# Recognition of a HicB-like Antitoxin by a Nanobody

The target is a HicB-like antitoxin domain-containing protein from Rhodospirillaceae, probably a single domain of it. Antitoxins of this family neutralise a partner toxin.

Target sequence: MARYPAWLHRPVDAGDELVVSFPDLPGCLATGETEEEALTQAEAALTLHLEGFTQDGIAPPPPQALGAHLSSAPAQAALLLITARPPKAPAVRVNITVDKNLLVDIDAAAADSGHTRSGFLAEAARRMMRG

The binder is a nanobody of 124 residues, numbered here sequentially along the chain rather than by an antibody scheme.

Starting design: QVQLVESGGGLVQAGGSLKVSCAASGRSISNLFMAWFRQAPGKEREFVSGISPGGFIDYADSVKGRFTISRDNTKNTVSLQMDSLKPEDTAVYYCAAPETSKGGHVLSFGKFYWGQGTQVTVSS

Predicted complex (target, then binder):
Amino acid sequence: MARYPAWLHRPVDAGDELVVSFPDLPGCLATGETEEEALTQAEAALTLHLEGFTQDGIAPPPPQALGAHLSSAPAQAALLLITARPPKAPAVRVNITVDKNLLVDIDAAAADSGHTRSGFLAEAARRMMRG
Amino acid sequence: QVQLVESGGGLVQAGGSLKVSCAASGRSISNLFMAWFRQAPGKEREFVSGISPGGFIDYADSVKGRFTISRDNTKNTVSLQMDSLKPEDTAVYYCAAPETSKGGHVLSFGKFYWGQGTQVTVSS
């Protein structure tokens, strides 16, 4: 699992959001109303940001040592280490049997929503498992 | 829904300055994270700067110290003042707002409303 240094920025005024920034990953940011929420969102943001590099076929900037960032520490910020969540498991090939007419409808719906057949079925399964 | 329109692009010589602006309509930007991205020909769209509702500001390393992002919630605008411009700053500059104000924002890879862009060209 990849681990990156991050700054937790204190709010300027009461009621302002807390912000987590990643000095090695410009444009990777998270916010929250509490520290717990900001850190949870920072893990999610880091994970998505690194997945973006993988999808683009580009290696992400490596995390620098904590000491490398101390001379540029932002005012009112705490230094943390944030761990990305594990990457998605590799896709596996499966064979399924479905009604012929339903499959036609699945493919039409997938195309209308910008999904592949596999992507549509995976999303439908996720939604069904949630509710 | 928010609509974003950039303006202020143009041709400028290296070392010069230029200010681009983004006018938002359809909803207030006061509780939205706002960002500028740019895309040079043949390259991926890249993060330039972002500003949170509470005024937290982030810059890409390549523009830090030369560019200044600001927001004006009264005018519903976001601006990017670009000083000490270099030929490598040549790009179409896009204003962006995330589709949701809730939770974490991955500015480089999240879902955004985008403007149409404004061309900035820096000649040597």
């Amino acid at each position: 699992m990849a681990r990156y240094p991050a700054w937790l920025h204190r709010p300027v005024d009461a009621g302002d959001e807390l912000v987590v920034s990643f000095p090695d990953l410009p444009g990777c940011l998270a916010t929250g109303e509490t520290e717990e929420e900001a850190l949870t969102q920072a893990e999610a943001a880091l994970t998505l940001h690194l997945e973006g590099f993988t999808q683009d076929g580009i290696a992400p900037p490596p995390p620098q040592a904590l000491g490398a960032h101390l001379s540029s520490a932002p005012a009112q910020a705490a230094l943390l280490l944030i761990t990305a969540r594990p990457p998605k498991a590799p896709a596996v090939r499966v064979n399924i049997t479905v009604d012929k007419n339903l499959l036609v409808d699945i493919d039409a719906a997938a195309a209308d929503s910008g999904h592949t057949r596999s992507g549509f079925l995976a999303e439908a399964a996720r939604r069904m498992m949630r509710g | 829904q928010v609509q974003l329109v950039e303006s202020g692009g143009g041709l400028v010589q290296a070392g010069g300055s230029l200010k681009v602006s983004c006018a938002a309509s359809g909803r207030s930007i006061s509780n939205l994270f706002m960002a500028w991205f740019r895309q040079a020909p043949g390259k991926e769209r890249e993060f330039v700067s972002g500003i949170s509702p509470g005024g937290f500001i982030d810059y890409a390393d390549s523009v830090k110290g030369r560019f200044t992002i600001s927001r004006d919630n009264t005018k519903n605008t976001v601006s990017l003042q670009m000083d000490s411009l270099k030929p490598e700053d040549t790009a179409v500059y896009y204003c962006a707002a995330p589709e949701t104000s809730k939770g974490g924002h991955v500015l480089s890879f999240g879902k955004f409303y985008w403007g149409q862009g404004t061309q900035v060209t820096v000649s040597s």

All structures and binding effects described here are computed, not measured, and may be mistaken.

In the modelled complex, the nanobody used two main patches. CDR2 lay over the target's strands: Phe56 filled a site lined by His9, Val19, Ser21 and Leu29, Asp58 rested on Leu29, and Ser52 and Gly54 hydrogen-bonded to Glu17 in a loop. CDR3 reached the helices, with Val106 against Ala45, Leu48 and His49, and Phe109 against His49, Gly52 and Phe53. Between them, Leu107 paired backbone to backbone with Gly27. Phe33 touched Leu29, and framework Phe47 covered Pro26 and Gly27. One blemish was framework Glu44, close to the target's Asp56, which is also negative.

## Asp58Pro and Gly103Asn

The first design changed both long loops. Asp58, in CDR2, lay against the target's Leu29; Gly103, in CDR3, made only slight contact with Thr31 and Gln41. With proline and asparagine there, the design was predicted to bind much more weakly than the parent sequence, which was kept. The model gave no reliable placement for either new side chain. Proline's rigidity or the bulk added at Gly103 may have disturbed the loops, but the pair cannot be separated.

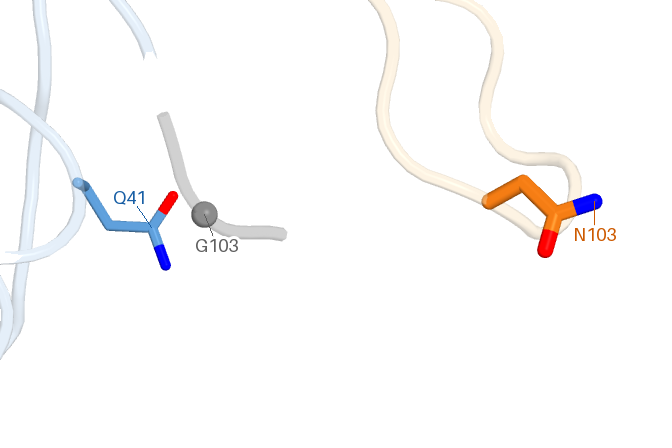
Gly103Asn beside the target's Gln41, with the variant laid onto the earlier pose; the old side chain is gray, the new one orange and the target blue. In every panel, a dashed line is a polar contact in that particular model; the text counts only contacts that most of the models share.

## Pro53Val and Phe56Tyr

Both mutations fell in CDR2. Pro53 grazed Glu17, while Phe56 sat among His9, Val19, Ser21 and Leu29. Predicted affinity fell, and the parent sequence stayed in place. No trustworthy new contacts were available. Tyrosine keeps the aromatic ring but adds a polar hydroxyl, which may be unwelcome at this largely greasy site; the valine could also have contributed.

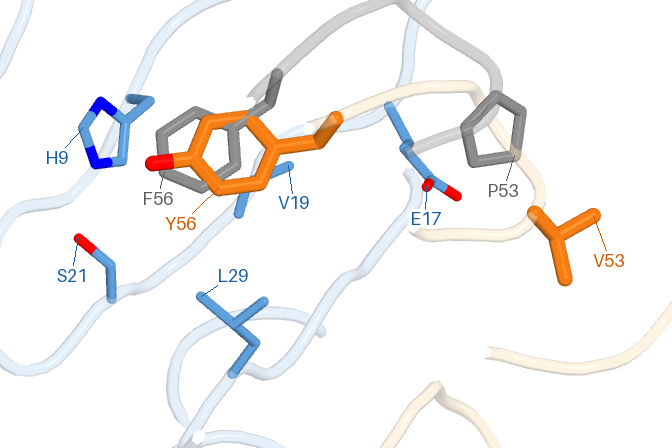
Phe56Tyr and Pro53Val near His9, Glu17, Val19, Ser21 and Leu29 of the target.

## Ser52His and Gly103Asn

Here Gly103Asn appeared again, now beside a mutation at Ser52, the CDR2 residue hydrogen-bonded to Glu17. Gly103 still had only its light touch on Thr31 and Gln41. The design was far inferior to the parent sequence by the score and was not carried forward. Its interface could not be modelled with confidence. Histidine is much larger than serine and may have fitted poorly, though Asn103 is an equally possible culprit.

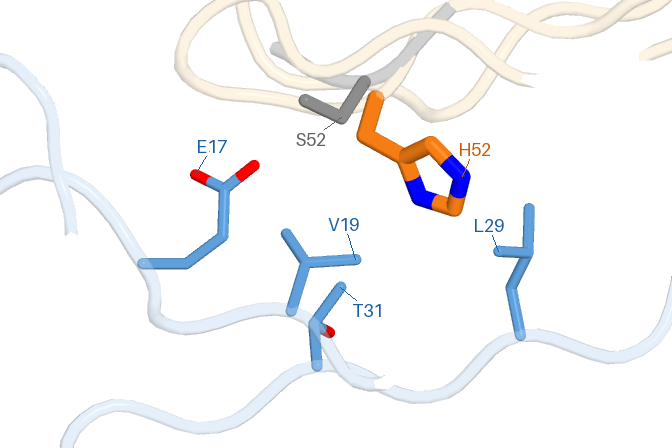
Ser52His near the target's Glu17, Val19, Leu29 and Thr31, with the variant laid onto the earlier pose.

## Ser52Gly, Ser108Arg and Phe109Ile

This design removed the side chain of Ser52, and with it any side-chain bond to Glu17. It also altered two CDR3 neighbours: Ser108, which brushed Pro26, Gly27 and His49, and Phe109, which lay on His49, Gly52 and Phe53. Computed binding went down, so the parent sequence remained. The new contacts were too uncertain to read. One plausible contributor is the loss of Phe109's aromatic ring, since isoleucine offers a smaller, non-aromatic surface to Phe53.

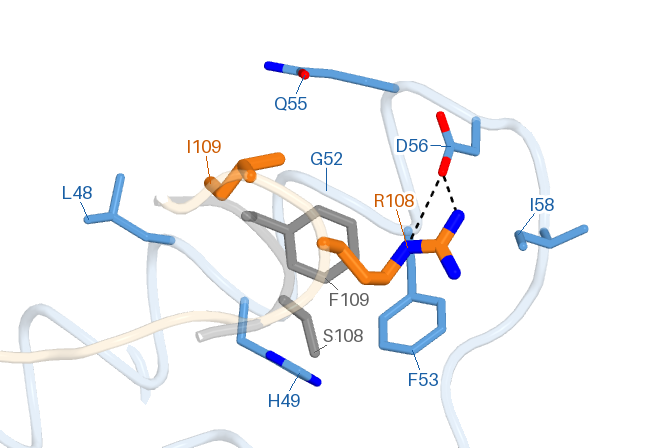
Phe109Ile and Ser108Arg near Leu48, His49, Gly52, Phe53, Gln55, Asp56 and Ile58 of the target.

## Pro53Arg and Gly54Asp

Two adjacent CDR2 residues took opposite charges. Pro53 had touched Glu17 lightly, and Gly54 had given it a backbone hydrogen bond. The score held roughly level with the parent sequence, which was retained. Arg53 formed a salt bridge with Glu17. Asp54 lay against Asp16, and its side chain hydrogen-bonded to the backbone of Glu17, but its negative charge sat close to both acids. The attraction gained by arginine may have been offset by repulsion at Asp54.

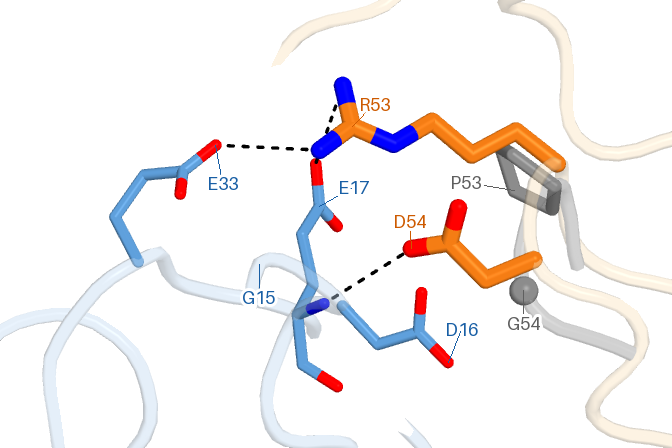
Gly54Asp and Pro53Arg near Gly15, Asp16, Glu17 and Glu33 of the target.

## Pro53Thr and Gly54His

The same two positions were changed again, this time to threonine and histidine. The starting contacts were as before: a faint touch on Glu17 from Pro53 and a backbone hydrogen bond to it from Gly54. The design was predicted to bind more weakly, and the parent sequence stood. No dependable pose showed where the new side chains went, so the contacts do not explain the loss.

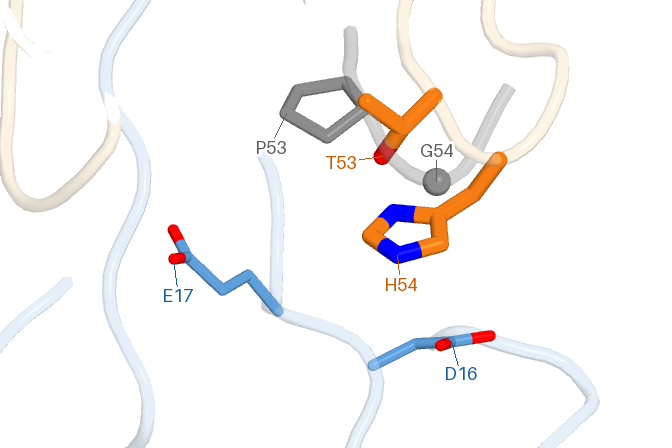
Gly54His and Pro53Thr near the target's Asp16 and Glu17.

## Asp58Gly and Gly103Thr

Asp58, resting on Leu29, was cut back to glycine, while Gly103, at the edge of Thr31 and Gln41, gained a threonine side chain. The result was inferior by the score, and the parent sequence was kept. The model did not settle on clear contacts for either residue. Glycine at 58 has no side chain to cover Leu29, which may account for part of the loss; the effect of Thr103 is not isolated.

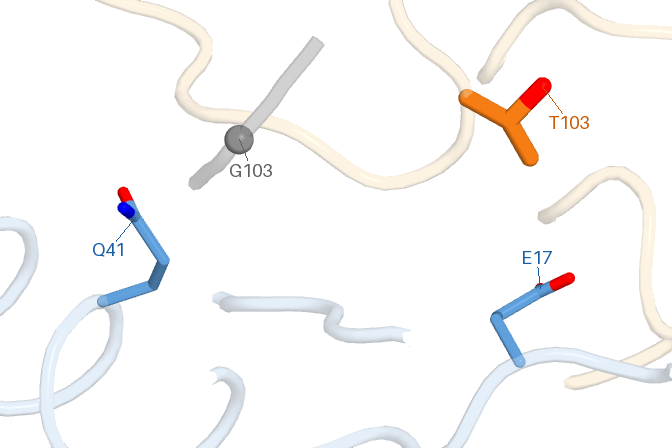
Gly103Thr near Glu17 and Gln41 of the target, with the variant laid onto the earlier pose.

## Val106Phe and Leu107Gln

Both mutations lay at the centre of CDR3. Val106 covered Ala45, Leu48 and His49, while Leu107 paired with Gly27 through the backbone and also lay on Gly27 and Leu29. Predicted affinity was essentially unchanged, and the parent sequence was retained. The contacts had been reshuffled: Phe106 now lay on Gly27 and Leu29, and Gln107 hydrogen-bonded to His49 and met Gly52 and Phe53. Meanwhile, Phe109 lost its contact with His49. These gains and losses may simply have balanced.

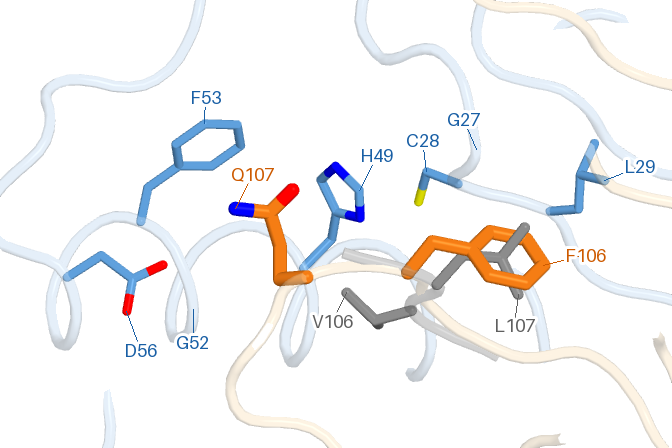
Val106Phe and Leu107Gln near Gly27, Cys28, Leu29, His49, Gly52, Phe53 and Asp56 of the target, with the old binder laid onto the new pose.

## Phe56Gln and Phe109Ser

This design replaced an aromatic residue in each patch. Phe56 occupied the strand site of His9, Val19, Ser21 and Leu29; Phe109 covered His49, Gly52 and Phe53 on the helical side. Computed binding went down sharply, leaving the parent sequence unchanged. No firm placement emerged for the new residues. Two polar side chains had replaced two large hydrophobic ones, a likely reason for so large a predicted loss.

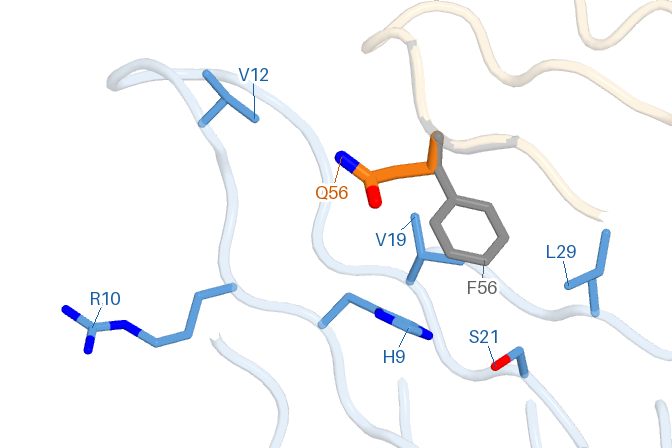
Phe56Gln near His9, Arg10, Val12, Val19, Ser21 and Leu29 of the target, with the variant laid onto the earlier pose.

## Ser52Leu and Ser108Pro

Ser52, hydrogen-bonded to Glu17, became leucine, and Ser108, lightly touching Pro26, Gly27 and His49, became proline. Predicted affinity rose, and this design became the new parent sequence. Leu52 gave up the bond to Glu17 but settled on Val19, Leu29 and Thr31. Pro108 held no lasting contact. Elsewhere, Glu44 moved away from Asp56 and onto Ile58. The greasy contact made by Leu52 is a reasonable source of the gain, although proline's share is unknown.

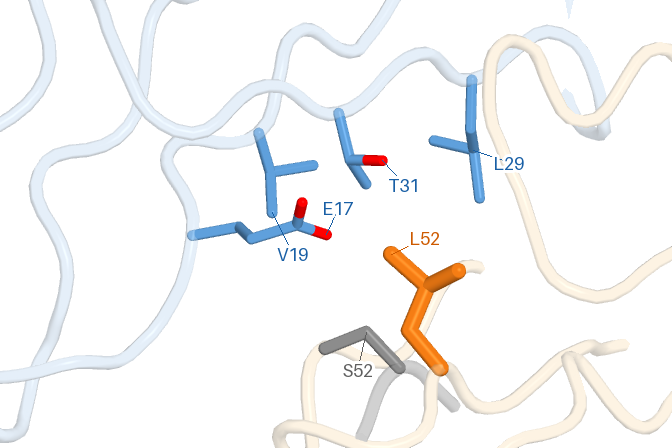
Ser52Leu near the target's Glu17, Val19, Leu29 and Thr31.

## Leu52Trp and Asp58Tyr

From the new parent sequence, two CDR2 residues received large aromatic side chains. Leu52 lay on Val19, Leu29 and Thr31. Asp58 rested on Leu29, and its side chain now also hydrogen-bonded to the backbone of Gly27. The design was predicted to bind much more weakly and was dropped. Its contacts could not be assigned with confidence. Both replacements are considerably bulkier, so crowding is a fair guess, as is the loss of Asp58's hydrogen bond.

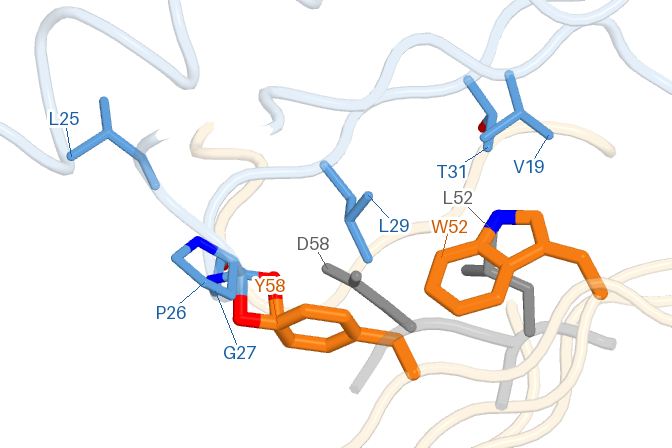
Leu52Trp and Asp58Tyr near Val19, Leu25, Pro26, Gly27, Leu29 and Thr31 of the target.

## Gly54Asp, Lys102Arg and Leu107Thr

In the parent sequence, Gly54 just reached Asp16, Lys102 had no stable contact, and Leu107 lay on Gly27. Changing all three brought a large predicted gain, and the design became the parent sequence. Thr107 hydrogen-bonded to His49 and rested on it. Asp54 again bonded to the backbone of Glu17 while sitting near two acids, and Arg102 still touched nothing steadily. Nearby, Gly104 paired with Thr31 through the backbone, and His105 met Ala30 and hydrogen-bonded to Gln41. Some contacts of Glu44, His105 and Val106 were lost. Threonine's polar match to His49 may have helped, but the three mutations were not separated.

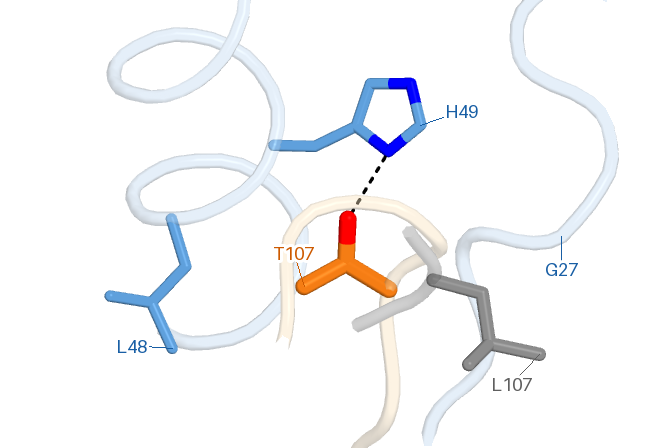
Leu107Thr near Gly27, Leu48 and His49 of the target.

## His105Tyr, Val106Ile and Phe109Tyr

Three CDR3 residues changed together. His105 lay on Ala30, Gln41, Ala44 and Ala45 and hydrogen-bonded to Gln41; Val106 lay on Leu29 and paired with its backbone; Phe109 covered His49, Gly52 and Phe53. The design was far inferior by the score, so the parent sequence stayed. Tyr105 reached Leu48 but lost the hydrogen bond to Gln41. Ile106 kept only the backbone pairing, and Tyr109 exchanged Phe53 for a hydrogen bond to Asp56. These losses may have contributed, yet they hardly explain so large a drop.

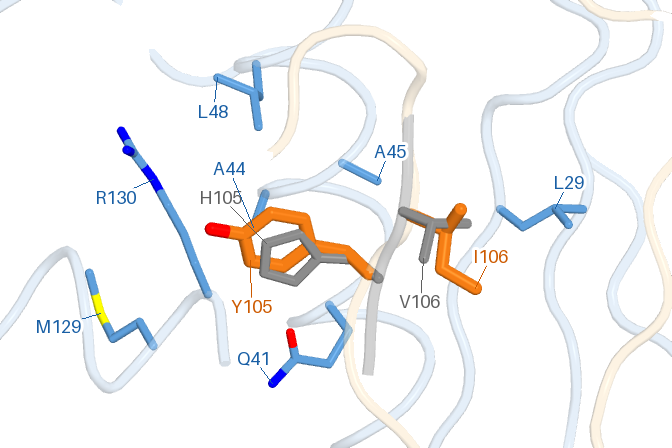
His105Tyr and Val106Ile near Leu29, Gln41, Ala44, Ala45, Leu48, Met129 and Arg130 of the target.

## Asp54Glu, Phe56Ser and Asp58Thr

This design altered three CDR2 residues: Asp54, beside Asp16 and Glu17; Phe56, in its site of His9, Val19, Ser21 and Leu29; and Asp58, on Leu29 and bonded to the backbone of Gly27. Computed binding fell steeply, and the parent sequence was retained. The new arrangement was not resolved reliably. Serine cannot replace the broad hydrophobic surface of Phe56, a likely contributor, while glutamate kept the negative charge near the two acids.

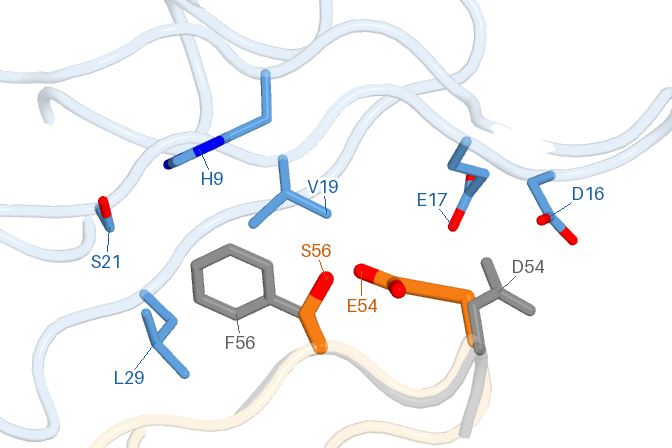
Asp54Glu and Phe56Ser near His9, Asp16, Glu17, Val19, Ser21 and Leu29 of the target, with the variant laid onto the earlier pose.

## Asp54Asn and Tyr59Arg

Asp54, with its hydrogen bond to the backbone of Glu17 and its two acidic neighbours, became asparagine. Tyr59, which just met Pro26, became arginine. The design was superior by the score and replaced the parent sequence. Asn54 made fewer contacts, only skimming Glu17 and Val19, and Arg59 touched Pro26 as lightly as tyrosine had. Relief from like-charge repulsion at position 54 is the simplest explanation, though arginine's contribution remains open.

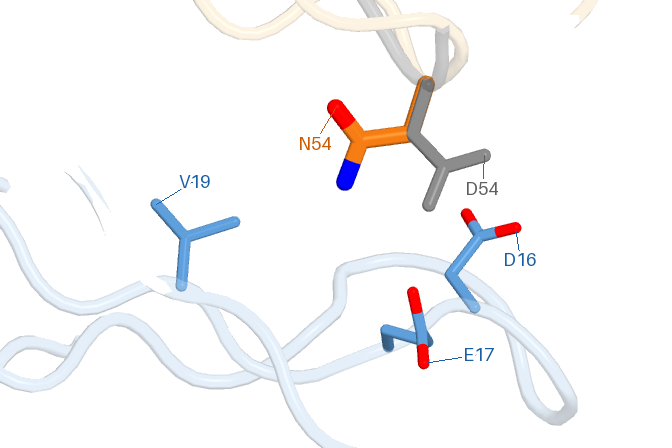
Asp54Asn near the target's Asp16, Glu17 and Val19.

## The Resulting Nanobody

This was the best design overall, with a large predicted gain over the starting one. It carries Ser52Leu, Gly54Asn, Tyr59Arg, Lys102Arg, Leu107Thr and Ser108Pro.

Final design: QVQLVESGGGLVQAGGSLKVSCAASGRSISNLFMAWFRQAPGKEREFVSGILPNGFIDRADSVKGRFTISRDNTKNTVSLQMDSLKPEDTAVYYCAAPETSRGGHVTPFGKFYWGQGTQVTVSS

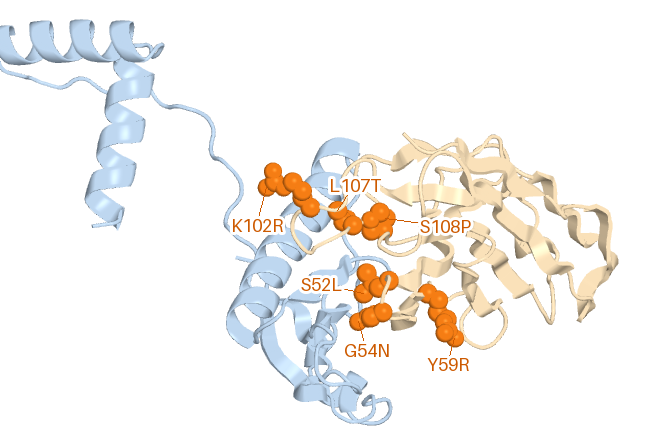
The whole final complex, with the target pale blue, the binder pale orange and the side chains that differ from the start shown as orange spheres.

## What This Target Wants from a Binder

The predictions favor a hydrophobic CDR2 over the target's strands. Phenylalanine at 56 is the anchor against His9, Val19, Ser21 and Leu29; designs with tyrosine, glutamine or serine there all lost, though always alongside other mutations. At 52, a medium-sized greasy residue such as leucine suits Val19 and Leu29, while designs with glycine, histidine or tryptophan fared worse. Aspartate at 58 appears worth keeping for Leu29 and the backbone of Gly27.

Near Asp16 and Glu17, the predictions favor avoiding added negative charge: neutral asparagine at 54 accompanied a gain over aspartate. Arginine at 53 can pair with Glu17, but showed no net benefit beside Asp54.

In CDR3, they favor phenylalanine at 109 against His49, Gly52 and Phe53, histidine at 105 for Gln41, and a small polar residue at 107, where threonine meets His49. Gly103 is best left small, as every design that enlarged it lost. Proline at 108 came with a gain, but its own effect is unproven. Phe33 and Phe47 also contact the target, but neither was varied, so their importance remains an inference.